# Minibinder design against a Treponema glycosyltransferase 2-like protein

The target is a glycosyltransferase 2-like domain-containing protein from Treponema.

Target sequence: MNNSPIVSILMPTYNHEKYISQAIESVLAQETSYRYELLIHDDKSTDTTLKIAQEYAKKYPDKIFLLTEKENQGLLKSYKKLIGYSKGKYLAILESDDYWIDKNKLQMQIDFLENNYDYGIVAGDIRNIDENGNTITPPA

Starting binder: MAKIARFGESVRRSRSPDRTRLSALVAGGVIPLRPERIDPAFRRAGVPAELREALLEAWRRREARR

The two are predicted to dock like this:
Amino acid sequence: MNNSPIVSILMPTYNHEKYISQAIESVLAQETSYRYELLIHDDKSTDTTLKIAQEYAKKYPDKIFLLTEKENQGLLKSYKKLIGYSKGKYLAILESDDYWIDKNKLQMQIDFLENNYDYGIVAGDIRNIDENGNTITPPA
Amino acid sequence: MAKIARFGESVRRSRSPDRTRLSALVAGGVIPLRPERIDPAFRRAGVPAELREALLEAWRRREARR
Repeated sequence: MNNSPIVSILMPTYNHEKYISQAIESVLAQETSYRYELLIHDDKSTDTTLKIAQEYAKKYPDKIFLLTEKENQGLLKSYKKLIGYSKGKYLAILESDDYWIDKNKLQMQIDFLENNYDYGIVAGDIRNIDENGNTITPPA
Repeated sequence: MAKIARFGESVRRSRSPDRTRLSALVAGGVIPLRPERIDPAFRRAGVPAELREALLEAWRRREARR
């Protein structure tokens, strides 16, 4: 495990050209001493999502790794593939239409788990928004 | 049983209807690959067996590298 990232960030994506840049940028904006890998799985998008993901993977080849498909497989299989390629001690999930706000999120959450082995999950606070970015109350 | 702590805010768009039980359970969070601590909680939460098996296999690969 000495050369492995400590966390694999799993980003399934499908037809999220409007959102994926913000999602990726929120990972890149993380301020952390921990090594991470961002695994993006494009499930055969029909919009420009794949082109955007390819450009990021080229720009950050030591952090961002792109998996593609010849045909759409669905979200369950997308996660299965992402998990199968992951190398991190920890897994984080960031779907391509979500984003992280706290630039210290990975540092704090991983520090917590490294010092509190009896915890199985650390969760984040969630702000729910609509397609236009307006805060909403989530469904129950 | 997995203990849960909450910090490190994320934004979620509610219009994503295809979320798995895994993504809903771990929303905005980080999980360690510890099958003895996570599989019972994931089973109770309804995480599909296919994903739980993938997580266990990922853990086995990490142990084999030791």

All structures and binding effects here are computational predictions, not experimental measurements.

## Trial 1

With p.Ala27Gln, p.Arg37Leu and p.Asp39Glu in place, the binder is predicted to outperform the starting design. Loop residue 27 trades packing on target Ile126 for a backbone hydrogen bond with target Gly124, taking over from binder Gly28. In helix 2, Leu37 gives up arginine's hold on target Asp118, and position 39 stays off the interface. These exchanges do not clearly explain the gain. This design becomes the parent sequence.

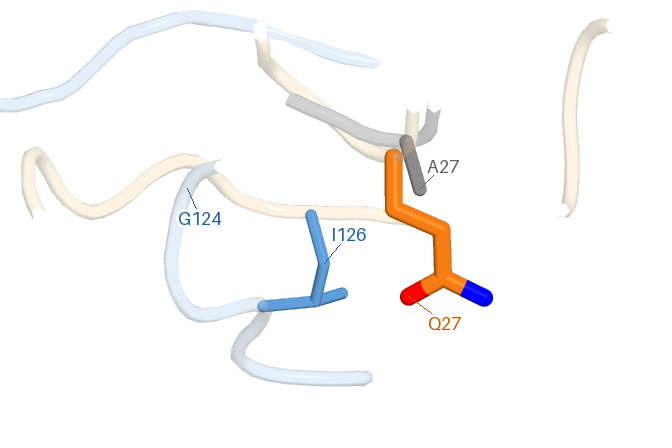
The p.Ala27Gln replacement (old side chain gray, new orange) beside target Gly124 and Ile126 (blue). The close-ups each come from a single predicted structure, whose polar contacts are dashed; the text follows the consensus of the predictions, so the two can differ.

## Trial 2

Incorporating p.Leu33Trp and p.Ala54Ile is predicted to reduce affinity sharply. Trp33 keeps its loop's backbone bond to target Lys89 and adds packing on target Ile83, Lys89 and Leu91. Meanwhile, residue 54 in helix 3 shifts from target Ile83 to Leu76 and Lys80, and binder Ile31 loses target Leu91. The larger side chains may displace existing packing. Neither is kept.

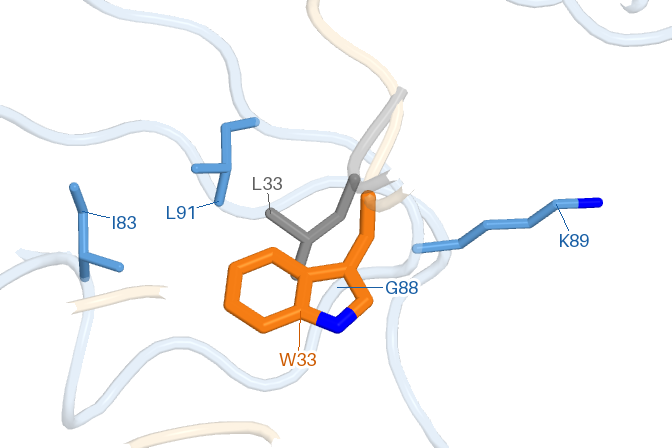
The p.Leu33Trp replacement near target Ile83, Lys89 and Leu91.

## Trial 3

After p.Ala41Leu and p.Phe42Leu, the modelled binder holds the target far more tightly than the parent sequence does. Leu41 reaches from helix 2 to target Gly120 and Ile121, where alanine had no steady contact. Position 42 loses its faint touch on target Ile121, which binder Ile4 now packs against. Better nonpolar coverage plausibly helps, though neither replacement is tested alone. Both join the parent sequence.

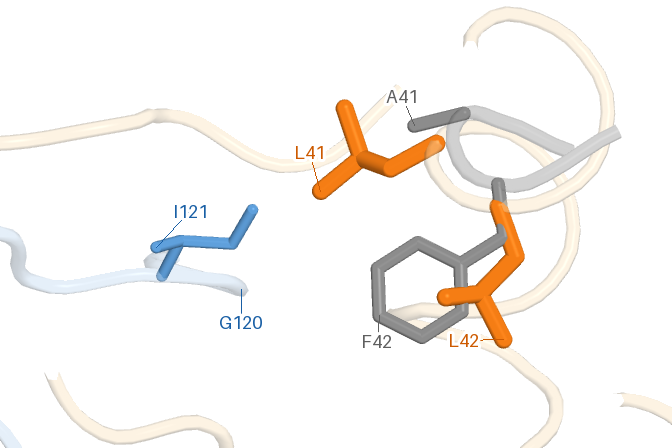
The p.Ala41Leu and p.Phe42Leu replacements with target Gly120 and Ile121.

## Trial 4

If p.Leu22Asp, p.Arg34Tyr and p.Leu41Lys are introduced, binding is expected to weaken greatly, and no reliable pose emerges. In the parent sequence, Leu22 of helix 1 covers target Ile93, loop residue Arg34 bonds to the backbone of target Tyr117, and Leu41 covers target Gly120 and Ile121. Putting charges against those isoleucines is probably costly. The replacements are discarded.

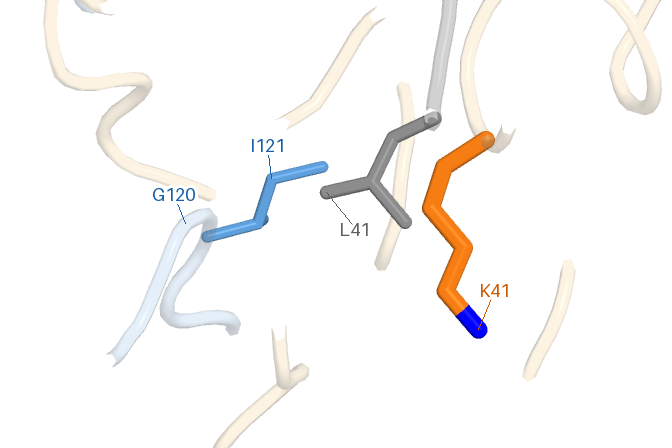
The p.Leu41Lys replacement with target Gly120 and Ile121.

## Trial 5

Consider p.Leu25Asp and p.Leu51Met, which together worsen predicted binding considerably. In helix 1, Asp25 only grazes target Ile121, a nonpolar partner better suited to leucine. In helix 3, Met51 retains target Tyr79 but loses Leu76 and Lys80. Thinner packing at either site could be responsible, and the parent sequence stays.

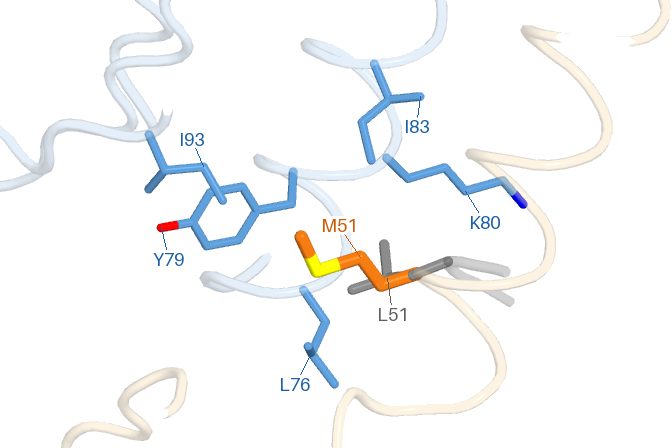
The p.Leu51Met replacement near target Leu76, Tyr79 and Lys80.

## Trial 6

With p.Arg13Phe, p.Leu22Gln and p.Leu25Met in place, the binder is predicted to fall far short of the parent sequence, and its placement is uncertain. Arg13, on strand 2, hydrogen-bonds to target Gln22 and the Asp97 backbone, which a phenyl ring cannot do. The leucines cover target Ile93 and Ile121, so polar and nonpolar contacts may suffer together. None carries forward.

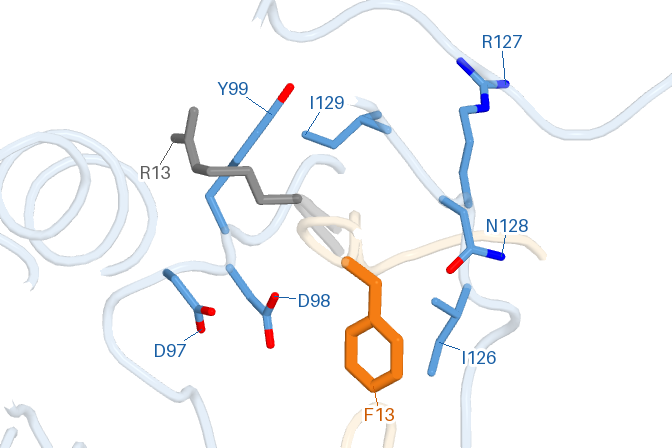
The p.Arg13Phe replacement near target Asp97, Asp98 and Ile129.

## Trial 7

Incorporating p.Glu9Asp and p.Glu50Ile leaves predicted affinity about the same. On strand 2, the shorter Asp9 loses the salt bridge to target Arg127. In helix 3, Ile50 loses the bridge to target Lys80 but packs on it and on target Leu76. Either these bridges contribute little or the new packing compensates. The parent sequence is unchanged.

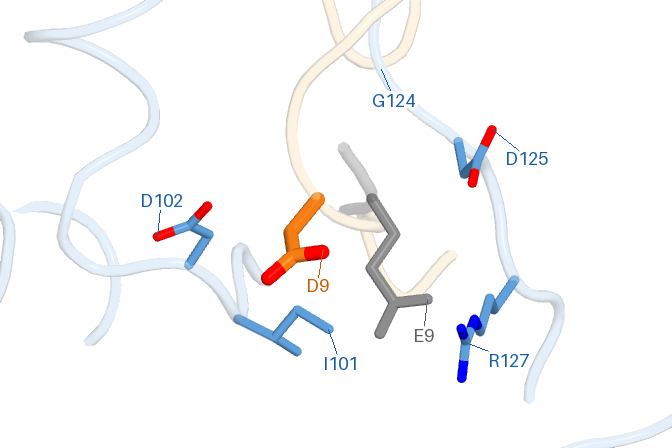
The p.Glu9Asp replacement near target Asp102, Asp125 and Arg127.

## Trial 8

After p.Ser10Thr, p.Ala24Arg and p.Ala64Glu, the binder is predicted to grip more tightly than the parent sequence. Thr10 preserves strand 2's backbone pairing with target Asp125 and Arg127 and adds packing on target Asp98, Trp100 and Ile126. Threonine suits strands, and its extra methyl may fill space while the hydroxyl remains. Positions 24 and 64 make no steady target contact, although indirect effects are possible. All three enter the parent sequence.

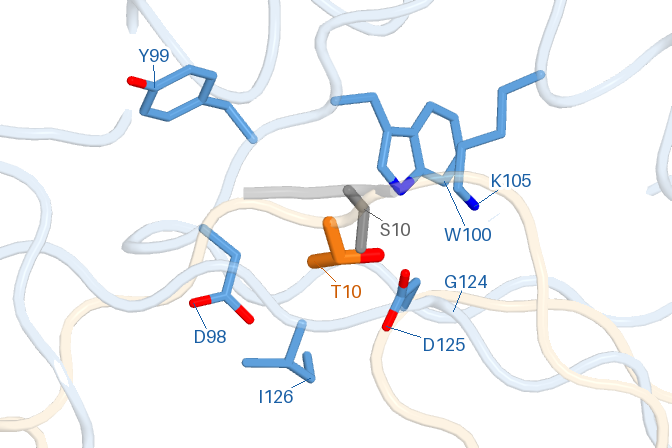
The p.Ser10Thr replacement among target Asp98, Trp100 and Ile126.

## Trial 9

If p.Ala5Arg and p.Leu25Ile are introduced, predicted binding weakens substantially. Arg5 keeps strand 1's backbone pairing and its packing on target Phe112 and Tyr119, and also reaches target Val122, bringing a charge into largely nonpolar surroundings. Ile25 only brushes target Ile121, suggesting that leucine's shape matters there. Both are dropped.

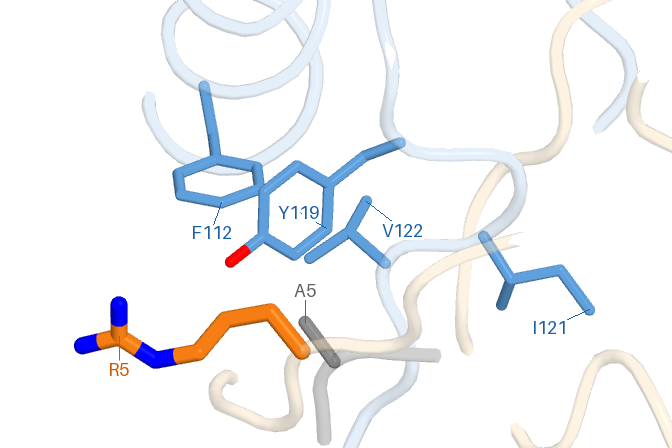
The p.Ala5Arg replacement near target Phe112, Tyr119 and Val122.

## Trial 10

Consider p.Phe7Ile, p.Thr10Val and p.Gly29Tyr, which greatly worsen binding in the model. Loop residue Ile7 keeps phenylalanine's partners, including target Met108 and Phe112. Val10, lacking a hydroxyl, loses target Asp98 and Ile126. Tyr29 adds a loop side chain against target Ile121 and Ala123, while binder Leu22 leaves target Ile93, possibly through crowding. The parent sequence stands.

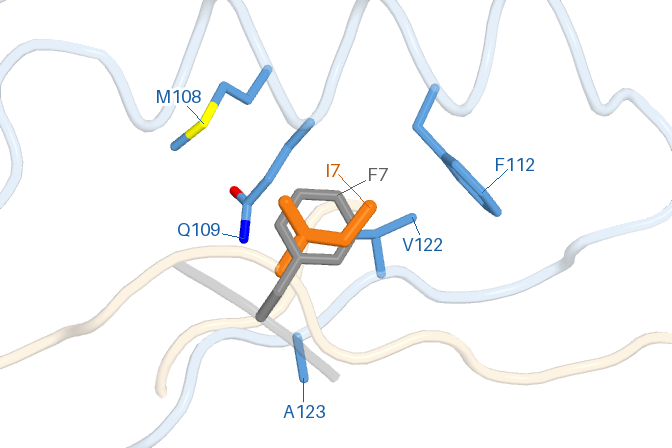
The p.Phe7Ile replacement near target Met108, Gln109 and Phe112.

## Trial 11

With p.Val26Tyr, p.Gly29Ile and p.Leu37Phe in place, the binder is expected to underperform the parent sequence by a wide margin. Tyr26, in helix 1, still covers target Ile93 but loses its backbone bond to target Gly124. Ile29 gains packing but forfeits glycine's backbone bond to target Ile93, and Phe37 loses target Asp118. Added bulk may disturb the backbone fit. None is retained.

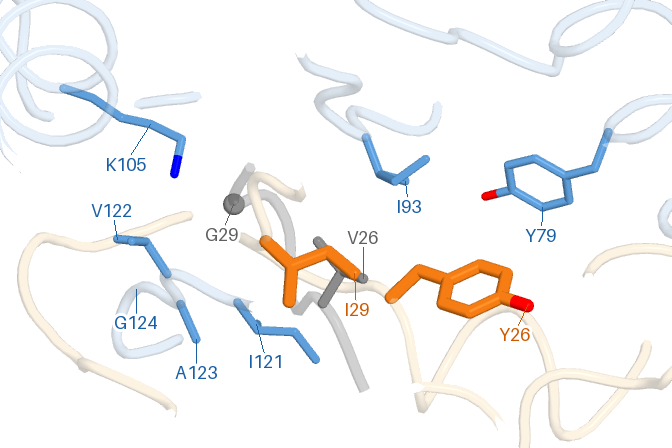
The p.Gly29Ile and p.Val26Tyr replacements near target Ile93, Ile121 and Gly124.

## Trial 12

Incorporating p.Arg19His and p.Ala54Asp is predicted to cut affinity steeply, leaving no dependable model of the complex. Loop residue Arg19 forms salt bridges with target Glu95, Asp97 and Asp98, which the shorter, mostly neutral histidine is unlikely to match. Asp54 would place a charge where alanine meets target Ile83. Either could be harmful, and both are discarded.

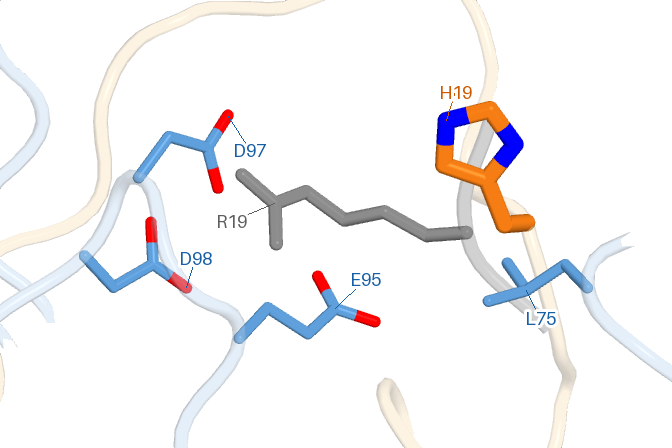
The p.Arg19His replacement near target Glu95, Asp97 and Asp98.

## Trial 13

After p.Arg13His and p.Val30Glu, the predicted hold is far looser than that of the parent sequence, and the pose is unreliable. Histidine may lack the reach of Arg13, which contacts target Tyr19, Ile129 and the Asp97 backbone. On strand 3, Val30 nestles against target Tyr90, Ala92, Gln109 and Leu113, a mostly nonpolar site that probably disfavors a carboxylate. Neither carries forward.

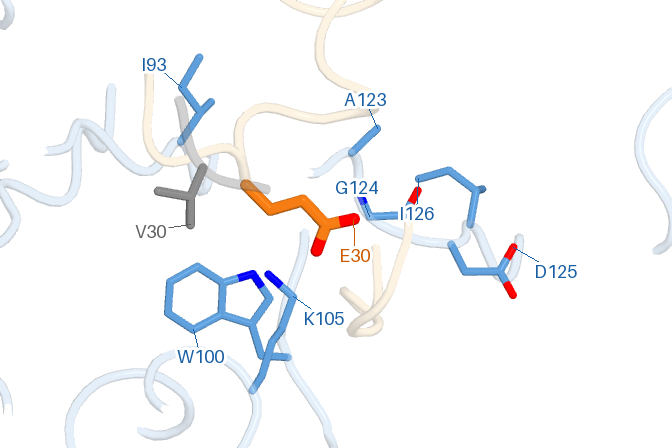
The p.Val30Glu variant laid onto the earlier design's pose, with target Ile93, Trp100 and Lys105.

## Trial 14

If p.Phe7Tyr and p.Ile31Val are introduced, binding is computed to become much weaker. Tyr7 retains only target Met108, losing Gln109, Phe112, Val122 and the backbone bond to Ala123, perhaps because its hydroxyl does not fit. On strand 3, the smaller Val31 keeps its backbone bond to target Leu91 but no longer packs against it. The parent sequence remains.

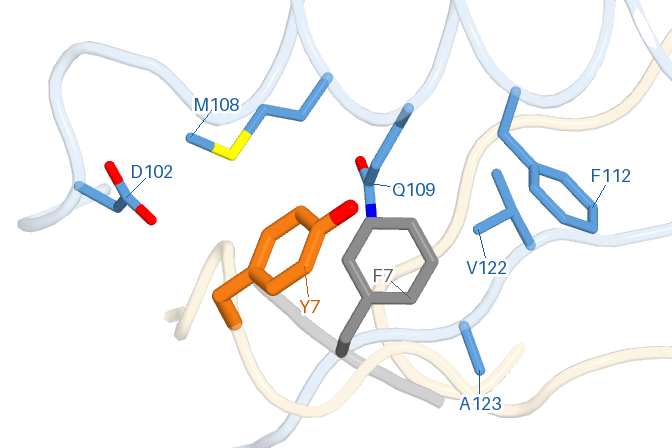
The p.Phe7Tyr replacement near target Met108, Phe112 and Val122.

## Trial 15

Consider p.Val11Ile, p.Leu41Tyr and p.Leu51Trp, which are predicted to worsen binding markedly. Ile11 keeps valine's strand 2 contacts and adds target Arg127. Tyr41 loses target Gly120, while Trp51 swaps target Lys80 for Leu75. Binder Thr20 loses target Leu75 and Tyr79, so the indole may be displacing it. All three are dropped.

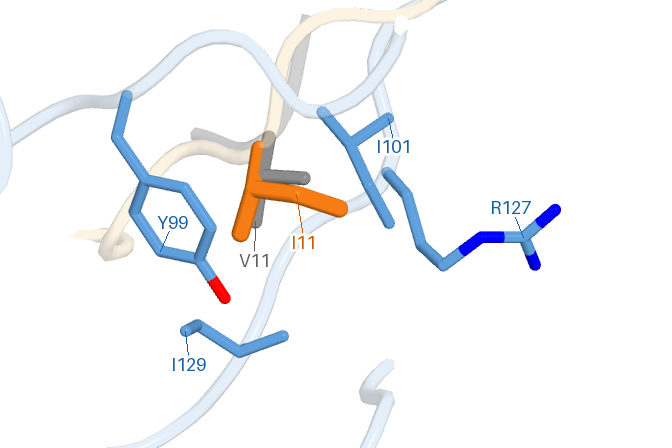
The p.Val11Ile replacement among target Tyr99, Ile101, Arg127 and Ile129.

## Trial 16

With p.Arg12Tyr and p.Arg61Leu in place, the modelled binder performs far worse than the parent sequence. Tyr12 preserves strand 2's backbone pairing but cannot form arginine's salt bridge with target Asp98. In helix 3, Leu61 loses arginine's packing and hydrogen bond with target Gly84. These polar losses are a likely cause, and neither replacement is kept.

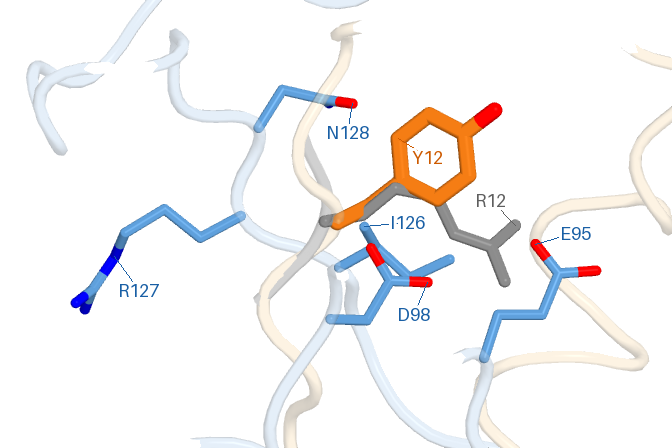
The p.Arg12Tyr replacement near target Asp98 and Ile126.

## What the target wants from a binder

The best design comes from trial 8 and includes the replacements from trials 1 and 3. It has a confidently modelled interface and far better predicted binding than the starting design.

Final binder: MAKIARFGETVRRSRSPDRTRLSRLVQGGVIPLRPELIEPLLRRAGVPAELREALLEAWRRREERR

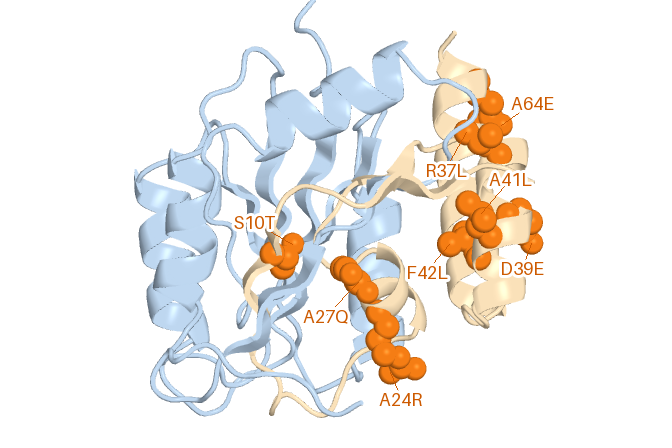
The final complex, with the target pale blue, the binder pale orange and side chains that differ from the start as orange spheres.

The predictions favor keeping the backbone pairing of binder residues 3–5, 10–12 and 30–31 with the target's strands and adjoining loops. They also favor closely fitted nonpolar side chains: binder Ala5 and Phe7 at target Phe112, Val30 at target Tyr90 and Leu113, and Leu22 and Val26 at target Ile93. Binder Leu25, Ile31 and Leu41 cover target Ile121, while Leu51 and Ala54 meet the target helix spanning Leu76 to Ile83.

At the target's acidic Glu95–Asp98 stretch, the models prefer binder arginines at 12, 13 and 19, with threonine nearby at 10. Binder positions 9 and 50 appear more tolerant.

The predictions argue against charges on nonpolar patches, any side chain at binder Gly29, and bulky aromatics at binder positions 26, 33, 41 and 51, since extra contacts often come at the expense of existing ones. Every trial combines replacements, so these preferences for individual positions remain inferences.